# Editing a nanobody against a PIN domain nuclease

The target is the PIN domain nuclease of a bacterial toxin-antitoxin system.

Target sequence: MKLLLDTQAFLWMQVSPERLGPKAIRLVQDPANELLLSSASSWEIAIKYAIDKLPLPEPPSKYVPDRMASSGVTALPIAHSHALHVADLPQHHRDPFDRLIIAQARMDRLTVLTADRTFDKYDVKVRWAA

Starting nanobody, numbered sequentially along its chain: QVQLVESGGGLVQAGGTLKLSCAASGSLSGFLDLAWYRQAPGKQRELVASIFWDGRTDYADSVKGRFTISKDNAENTLYLRMNSLKPEDTAVYYCKADRLYSSGGLSYWGQGTQVTVSS

Predicted structure:
């Protein structure tokens, strides 16, 4: 399946995965699954790093692509249609990054890997990261 | 090398309060996530509470409303305030810290502190 990682799930994959549940570990390790990271997550990581709210061992412009390559994670770009679809979502989140990930998943028919139970309130397929 | 040392455990009556501390040998701001786990005799280690890198907190259902996780970056210390303690909360409590490195990440664990809640 095509599995869209939220930002938290991507970062947890980089740690010895005690935060991932055993089902999530099997999903991300299964070579039949395609792992995707949205530009929305890269943008969130870059912002939070720049304001000292996310510690990285190196700048995000090196860290994120290197870890995506090492983890077999494919980039998912944001199209204008994805960004505009956010207006059609119900108001369950305030976080613009999460809302954009949900919009992409709905339009591209992707399953989201997340630990945030709020994702279940949207019309999107979810698998639990924890 | 990161070292985590828990303290503040002990024997307490049911309904009582304890505050656990976890002192880190380095800066807390360098960790991705911080958490408290516990292990009761004959049971598997379970997650109790987390602070994520973005400041969000999460709690196991069994402790919601009774326990509060917090941190003090100036003191490099993670806390767990436990109110309304029950005999079921009896366990060894461990702190855990996750750190990202260029080649992946590591989880660091403390050695634990015993909490015993008597009826």
């Amino acid at each position: 399946m095509k599995l869209l990682l939220d930002t938290q799930a991507f970062l947890w994959m980089q740690v010895s995965p005690e935060r991932l549940g055993p089902k999530a570990i099997r999903l991300v390790q299964d070579p039949a699954n395609e792992l995707l990271l949205s530009s929305a997550s890269s943008w969130e990581i870059a912002i939070k790093y720049a304001i000292d709210k996310l510690p990285l061992p190196e700048p995000p412009s090196k860290y994120v692509p290197d870890r995506m390559a090492s983890s077999g994670v494919t980039a998912l770009p944001i199209a204008h249609s994805h960004a505009l679809h956010v207006a059609d979502l119900p108001q369950h989140h305030r976080d613009p990054f999460d809302r954009l990930i949900i919009a992409q998943a709905r339009m591209d028919r992707l399953t989201v890997l997340t630990a945030d139970r709020t994702f279940d309130k949207y019309d999107v397929k979810v698998r639990w990261a924890a | 090398q990161v070292q985590l040392v828990e303290s503040g455990g002990g024997l307490v009556q049911a309904g009582g309060t304890l505050k656990l501390s976890c002192a880190a040998s380095g800066s807390l701001s360098g960790f991705l996530d911080l958490a408290w786990y516990r292990q009761a005799p004959g049971k598997q280690r379970e997650l109790v509470a987390s602070i994520f890198w973005d400041g969000r907190t999460d709690y196991a259902d069994s402790v919601k409303g009774r326990f509060t996780i917090s941190k003090d970056n100036a003191e490099n210390t993670l806390y767990l305030r436990m109110n309304s303690l029950k005999p079921e909360d009896t366990a060894v409590y461990y702190c855990k810290a996750d750190r990202l490195y260029s080649s992946g990440g590591l989880s660091y664990w403390g050695q634990g502190t015993q909490v015993t809640v008597s009826s």

Every structure here is computed, and every verdict on binding is a prediction from scoring a modeled interface, not a measurement.

Mutant 1. The starting nanobody, the first parent, receives Phe31 to Met, Trp53 to Val and Ser107 to Thr. The result is far inferior by the score, with no reliable pose. In CDR2, Trp53 lies against the target's Thr7, Leu11, Glu44, Lys48 and Leu54. Valine may be too small to replace it, though the other edits could contribute.

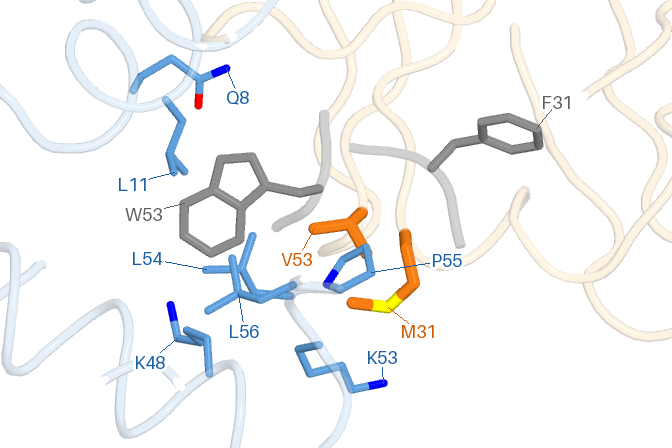
Trp53 to Val and Phe31 to Met on the parent's pose near target Lys48 and Pro55, with old side chains gray, new ones orange and target residues blue. Only one of the repeated predictions is pictured each time, with dashes for its possible hydrogen bonds; the text goes by what most predictions agree on, which may be fewer bonds.

Mutant 2. Gly30 to Ser, Trp53 to Phe and Tyr101 to Glu give a superior score, and this becomes the parent. Phe53 rests on the target's Lys48, Lys53 and Leu54, while positions 30 and 101 stay peripheral. The nanobody's Leu32 and Leu100 gain contact with target Val15, although its Asp33 loses a hydrogen bond to target Trp12. No edit can be credited alone.

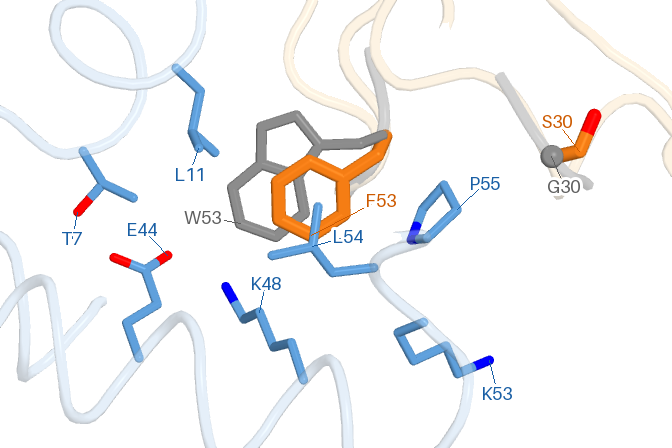
Trp53 to Phe and Gly30 to Ser near target Lys48, Leu54 and Pro55.

Mutant 3. With Ser30 to Gly and Glu101 to Ser, the design scores as inferior to the parent. Before and after, position 30 only grazes target Pro55, and position 101 target Pro57 and Tyr63. The contacts do not explain the drop.

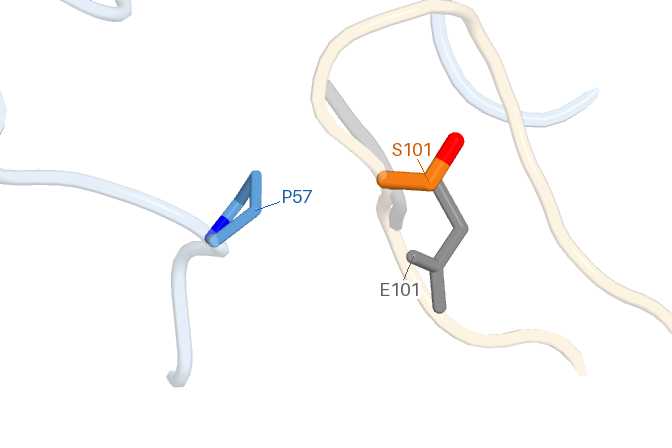
Glu101 to Ser beside target Pro57.

Mutant 4. Phe53 to Arg, Leu100 to Gln and Gly105 to Asn prove far inferior by the score, and no dependable pose emerges. Arginine would bring positive charge to two target lysines, while glutamine makes a CDR3 contact with target Gln14, Val15 and Tyr63 more polar. Either could hurt, as could replacing Gly105, whose backbone hydrogen-bonds to that of target Val15.

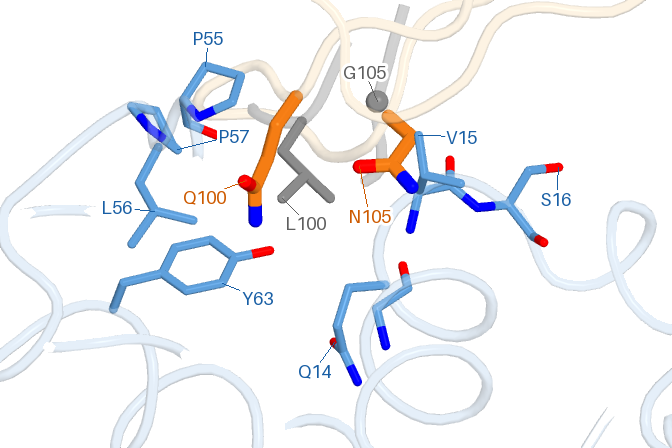
Leu100 to Gln and Gly105 to Asn on the parent's pose near target Val15 and Tyr63.

Mutant 5. Pairing Leu32 to Ala with Phe53 to Ile yields a far inferior score and an uncertain pose. In CDR1, Leu32 covers the target's Leu11 and Val15, which alanine is probably too short to do. Isoleucine also lacks the flat ring that lay along the target's lysines.

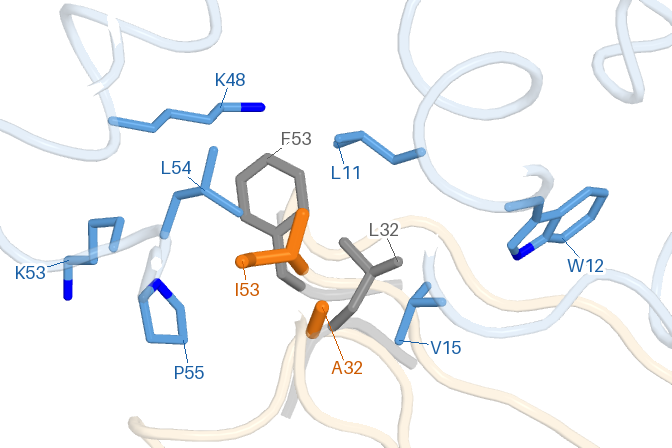
Leu32 to Ala and Phe53 to Ile among target Leu11, Val15, Lys48 and Leu54.

Mutant 6. This mutant carries Phe52 to Lys and Arg56 to Asn, and by the score it is inferior. Lys52 keeps the contact with target Gln8 but loses the one with Leu11. Asn56 gives up arginine's salt bridge to the target's Asp98. Trading a ring for a charge beside nonpolar surface is a plausible cost, but the two edits are not separated.

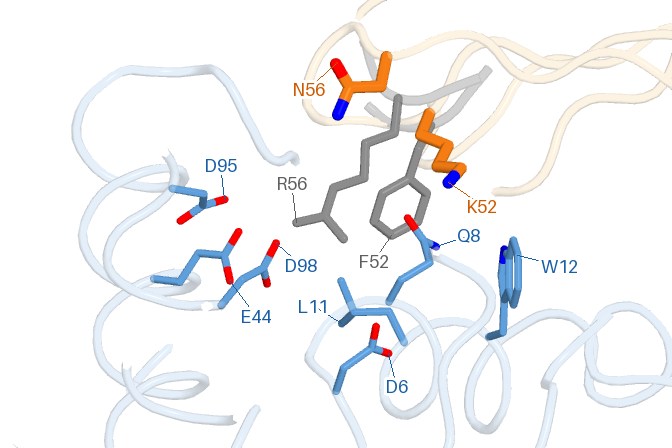
Phe52 to Lys and Arg56 to Asn near target Gln8, Leu11 and Asp98.

Mutant 7. Asp54 to Gly, Asp98 to Glu and Ser102 to Tyr leave the nanobody far inferior by the score, without a trustworthy pose. Glycine removes a negative charge near target Glu44, which might be expected to help. The other two positions only brush the target in the parent, so its contacts offer no clear cause.

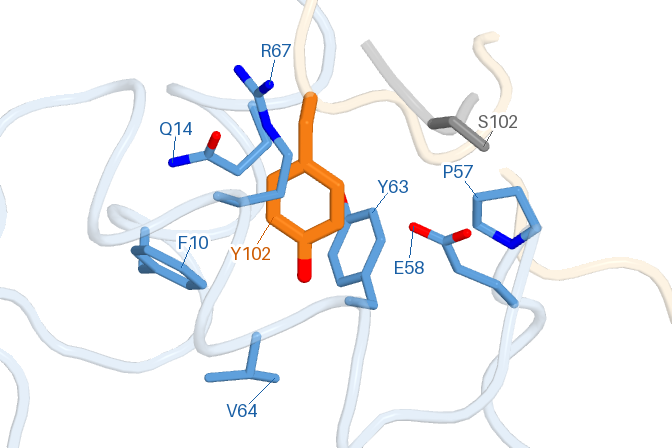
Ser102 to Tyr on the parent's pose near target Pro57, Glu58 and Arg67.

Mutant 8. The score for Phe52 to Leu with Leu100 to Glu is far inferior. Glu100 forms a salt bridge with target Arg67, but also sets a charge against target Val15, Pro57 and Tyr63, where shedding water may cost more than the bridge returns. Leu52 exchanges target Leu11 for Trp12, and the nanobody's Phe53 leaves both target lysines.

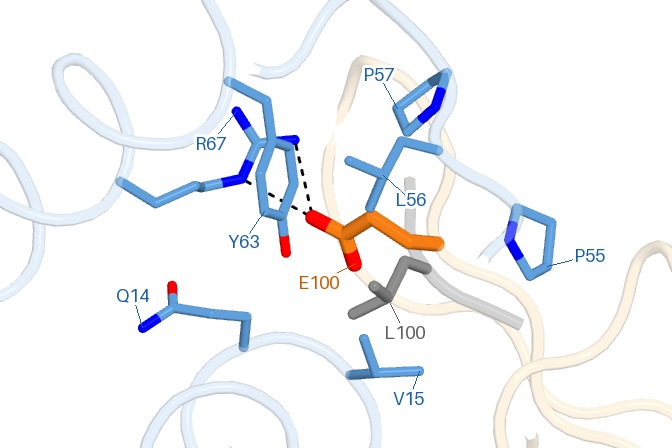
Leu100 to Glu near target Val15, Tyr63 and Arg67.

Mutant 9. Leu100 to Phe, made alone, is about level by the score, so the parent stays. The ring keeps target Val15 and Tyr63 and extends to Leu11 and the loop from Leu54 to Pro57. Meanwhile the nanobody's Asp98 approaches target Glu18, a repulsion that may offset the wider packing.

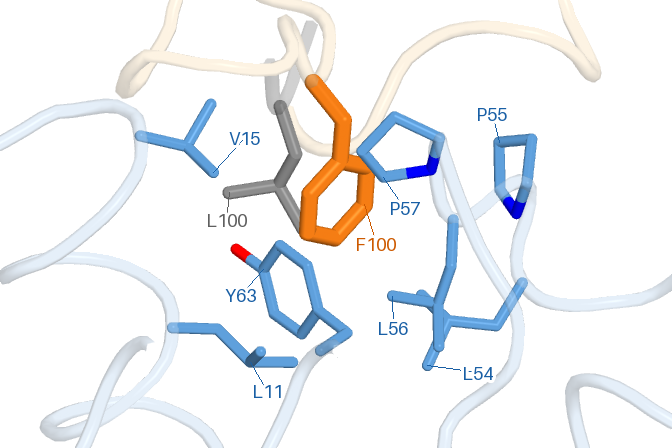
Leu100 to Phe among target Leu11, Val15, Pro57 and Tyr63.

Mutant 10. Combining Ser29 to Pro, Asp33 to Pro and Gly104 to Ser is far inferior by the score, and the pose cannot be placed with confidence. Replacing Asp33 removes its salt bridge with target Arg19. Two prolines may also distort CDR1.

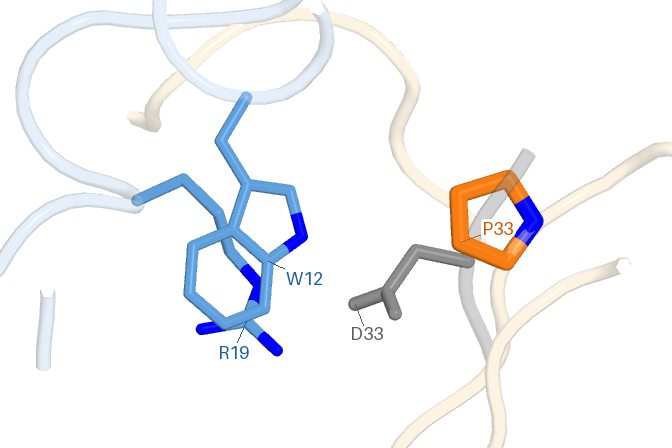
Asp33 to Pro on the parent's pose beside target Trp12 and Arg19.

Mutant 11. Gly104 to Pro on its own scores as far inferior. Both residues make only faint contact with target Gln14, Val15 and Arg67. However, the neighboring Gly105 forms a backbone hydrogen bond with target Gln14, and the nanobody's Leu32 loses target Val15. This suggests that CDR3 benefits from glycine's backbone freedom here.

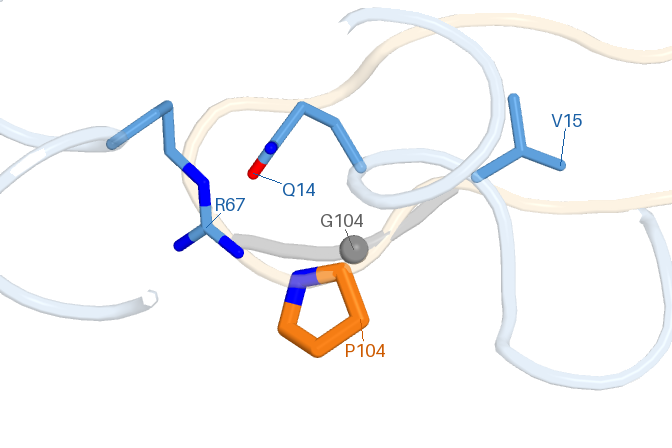
Gly104 to Pro near target Gln14, Val15 and Arg67.

Mutant 12. The single edit Asp58 to Asn is superior by the score and gives the new parent. This CDR2 position moves from grazing target Ala130 to grazing Gln8, Trp12 and Ala115. The nanobody's Asp33 regains its hydrogen bond to target Trp12, and its Asp98 settles on target Val15, although its Arg56 nears the like-charged target Lys48. Removing a charge at the rim may let the interface seat better.

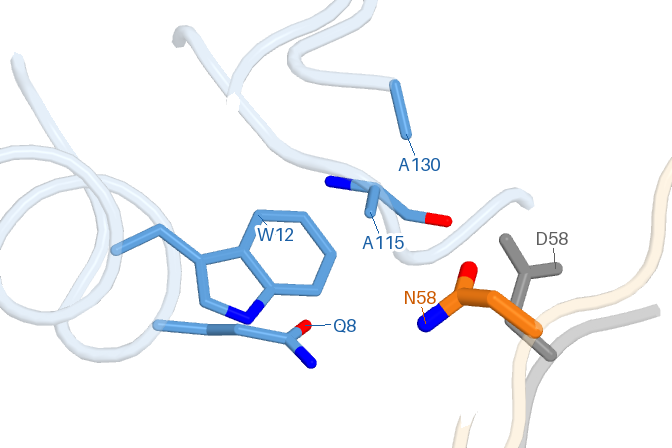
Asp58 to Asn near target Gln8, Trp12, Ala115 and Ala130.

Mutant 13. Phe53 to Tyr and Arg56 to Lys together earn a superior score, and both are carried forward. Tyr53 preserves the ring's contacts with target Lys48, Lys53 and Leu54. Arg56 had a salt bridge with target Glu44 but sat close to Lys48; Lys56 has neither, merely skimming target Gln8. Relief of that repulsion may help, though the hydroxyl's share is unknown.

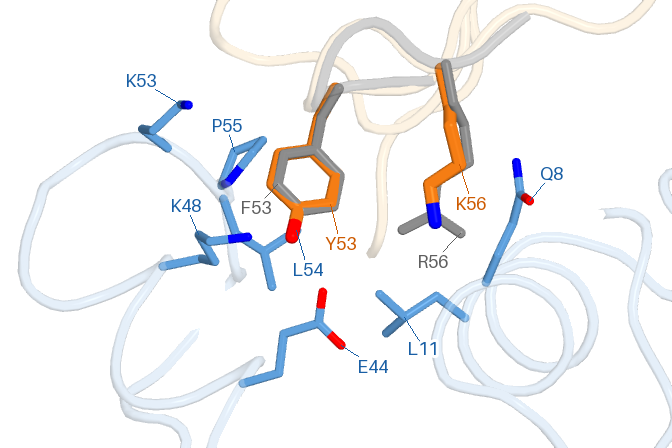
Phe53 to Tyr and Arg56 to Lys near target Gln8, Glu44, Lys48 and Leu54.

Mutant 14. Ser50 to Arg makes the design far inferior by the score. The small CDR2 serine hydrogen-bonds to target Arg19, whereas arginine finds no lasting contact and the nanobody docks differently. A bulky positive side chain probably cannot sit opposite that target arginine.

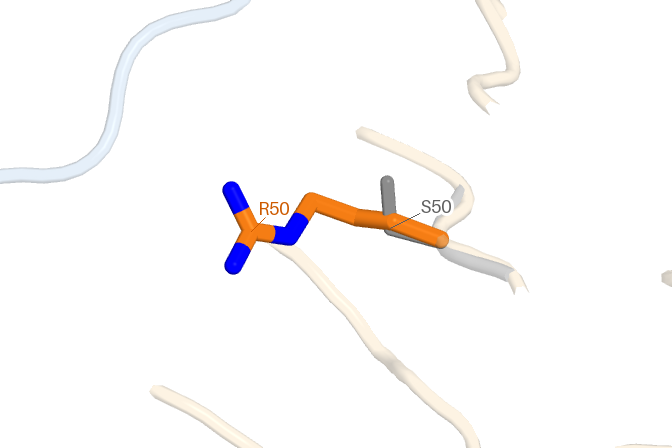
Ser50 to Arg, with the parent laid onto the new pose and no target residue close enough to draw.

Mutant 15. By the score, Gly105 to Phe is inferior. The ring lies on target Val15 and Ser16, but the backbone hydrogen bond to Val15 disappears. The nanobody's Leu32 and Leu100 also lose that valine, so the new packing seems to displace more useful contacts.

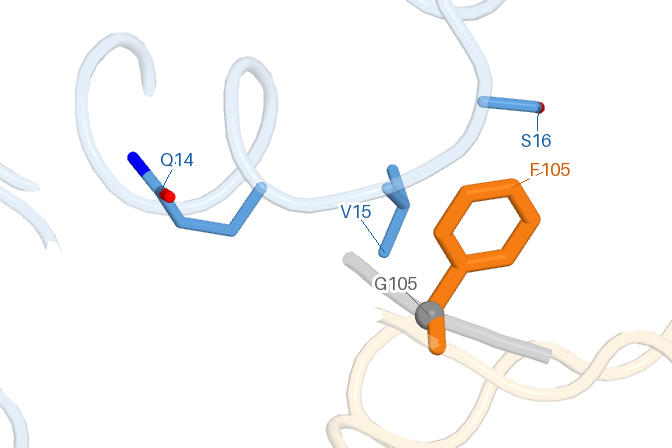
Gly105 to Phe beside target Gln14, Val15 and Ser16.

Mutant 16. Leu32 to Ile plus Asp98 to Asn comes out far inferior by the score. Ile32 keeps target Leu11 and Val15 and adds Leu54, but Asn98 loosens from Val15. The hydrogen bonds from Asp33 to target Trp12 and from Gly105 to target Val15 both vanish. Even conservative edits can apparently unsettle neighboring contacts.

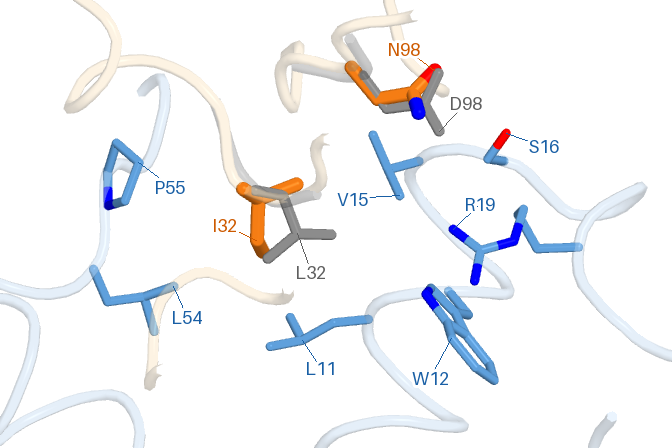
Leu32 to Ile and Asp98 to Asn near target Leu11, Val15 and Leu54.

Mutant 17. Changing only Leu32 to Pro produces a far inferior score. Proline touches target Leu54 instead of Leu11 and Val15, and the nanobody's Ser50 and Gly105 lose their hydrogen bonds. New ones from its Tyr37 to target Arg19 and its Tyr53 to target Glu44 evidently do not compensate.

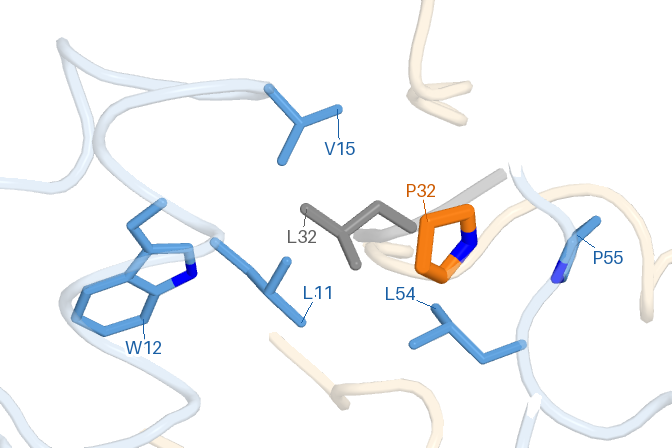
Leu32 to Pro near target Leu11, Val15 and Leu54.

Mutant 18. Ser29 to Thr, Leu32 to Phe and Asp33 to Ser are jointly far inferior by the score. The pose changes, with Phe32 leaving target Leu11 for Leu54 and Pro55 while keeping Val15. Ser33 lacks aspartate's bonds to target Trp12 and Arg19, whose loss may help explain the shift.

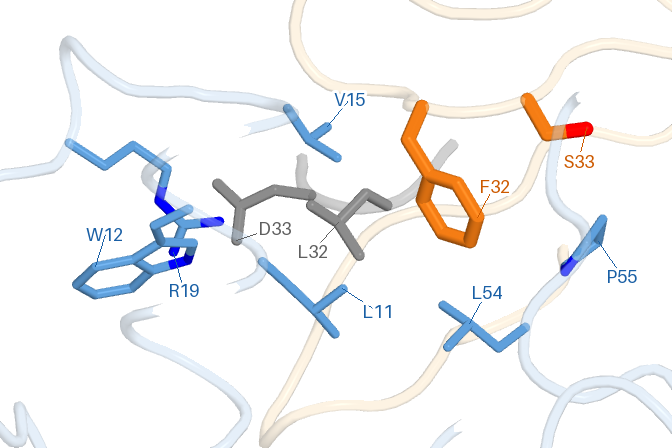
Leu32 to Phe and Asp33 to Ser near target Leu11, Trp12, Arg19 and Pro55.

The best design is mutant 13, far superior to the start by the score and with a confidently predicted interface. It carries Ser30, Tyr53, Lys56, Asn58 and Glu101.

Final sequence: QVQLVESGGGLVQAGGTLKLSCAASGSLSSFLDLAWYRQAPGKQRELVASIFYDGKTNYADSVKGRFTISKDNAENTLYLRMNSLKPEDTAVYYCKADRLESSGGLSYWGQGTQVTVSS

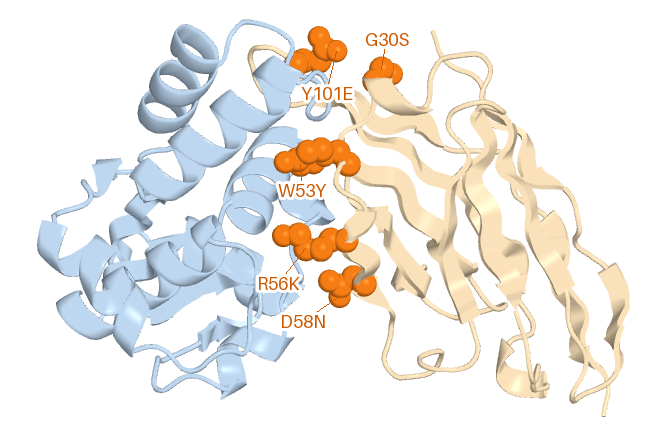
The final complex, with the target pale blue, the nanobody pale orange and side chains that differ from the start as orange spheres.

The predictions favor nonpolar cover for the target's Leu11, Trp12 and Val15, supplied by the nanobody's Leu32, Phe52 and leucine or phenylalanine at 100. They favor an aromatic ring at 53 against target Lys48, Lys53 and Leu54. Among polar contacts, they favor Asp33 bonding to target Trp12 and Arg19, a small Ser50 facing Arg19, and neutral Asn58 at the rim. Glycines at 104 and 105 appear to help CDR3 hold its backbone against target Val15. They disfavor proline at 32 or 104, arginine at 50 and a bulky ring at 105. Charges at 52, 53 and 100 also look unwise, though these were tried only alongside other edits.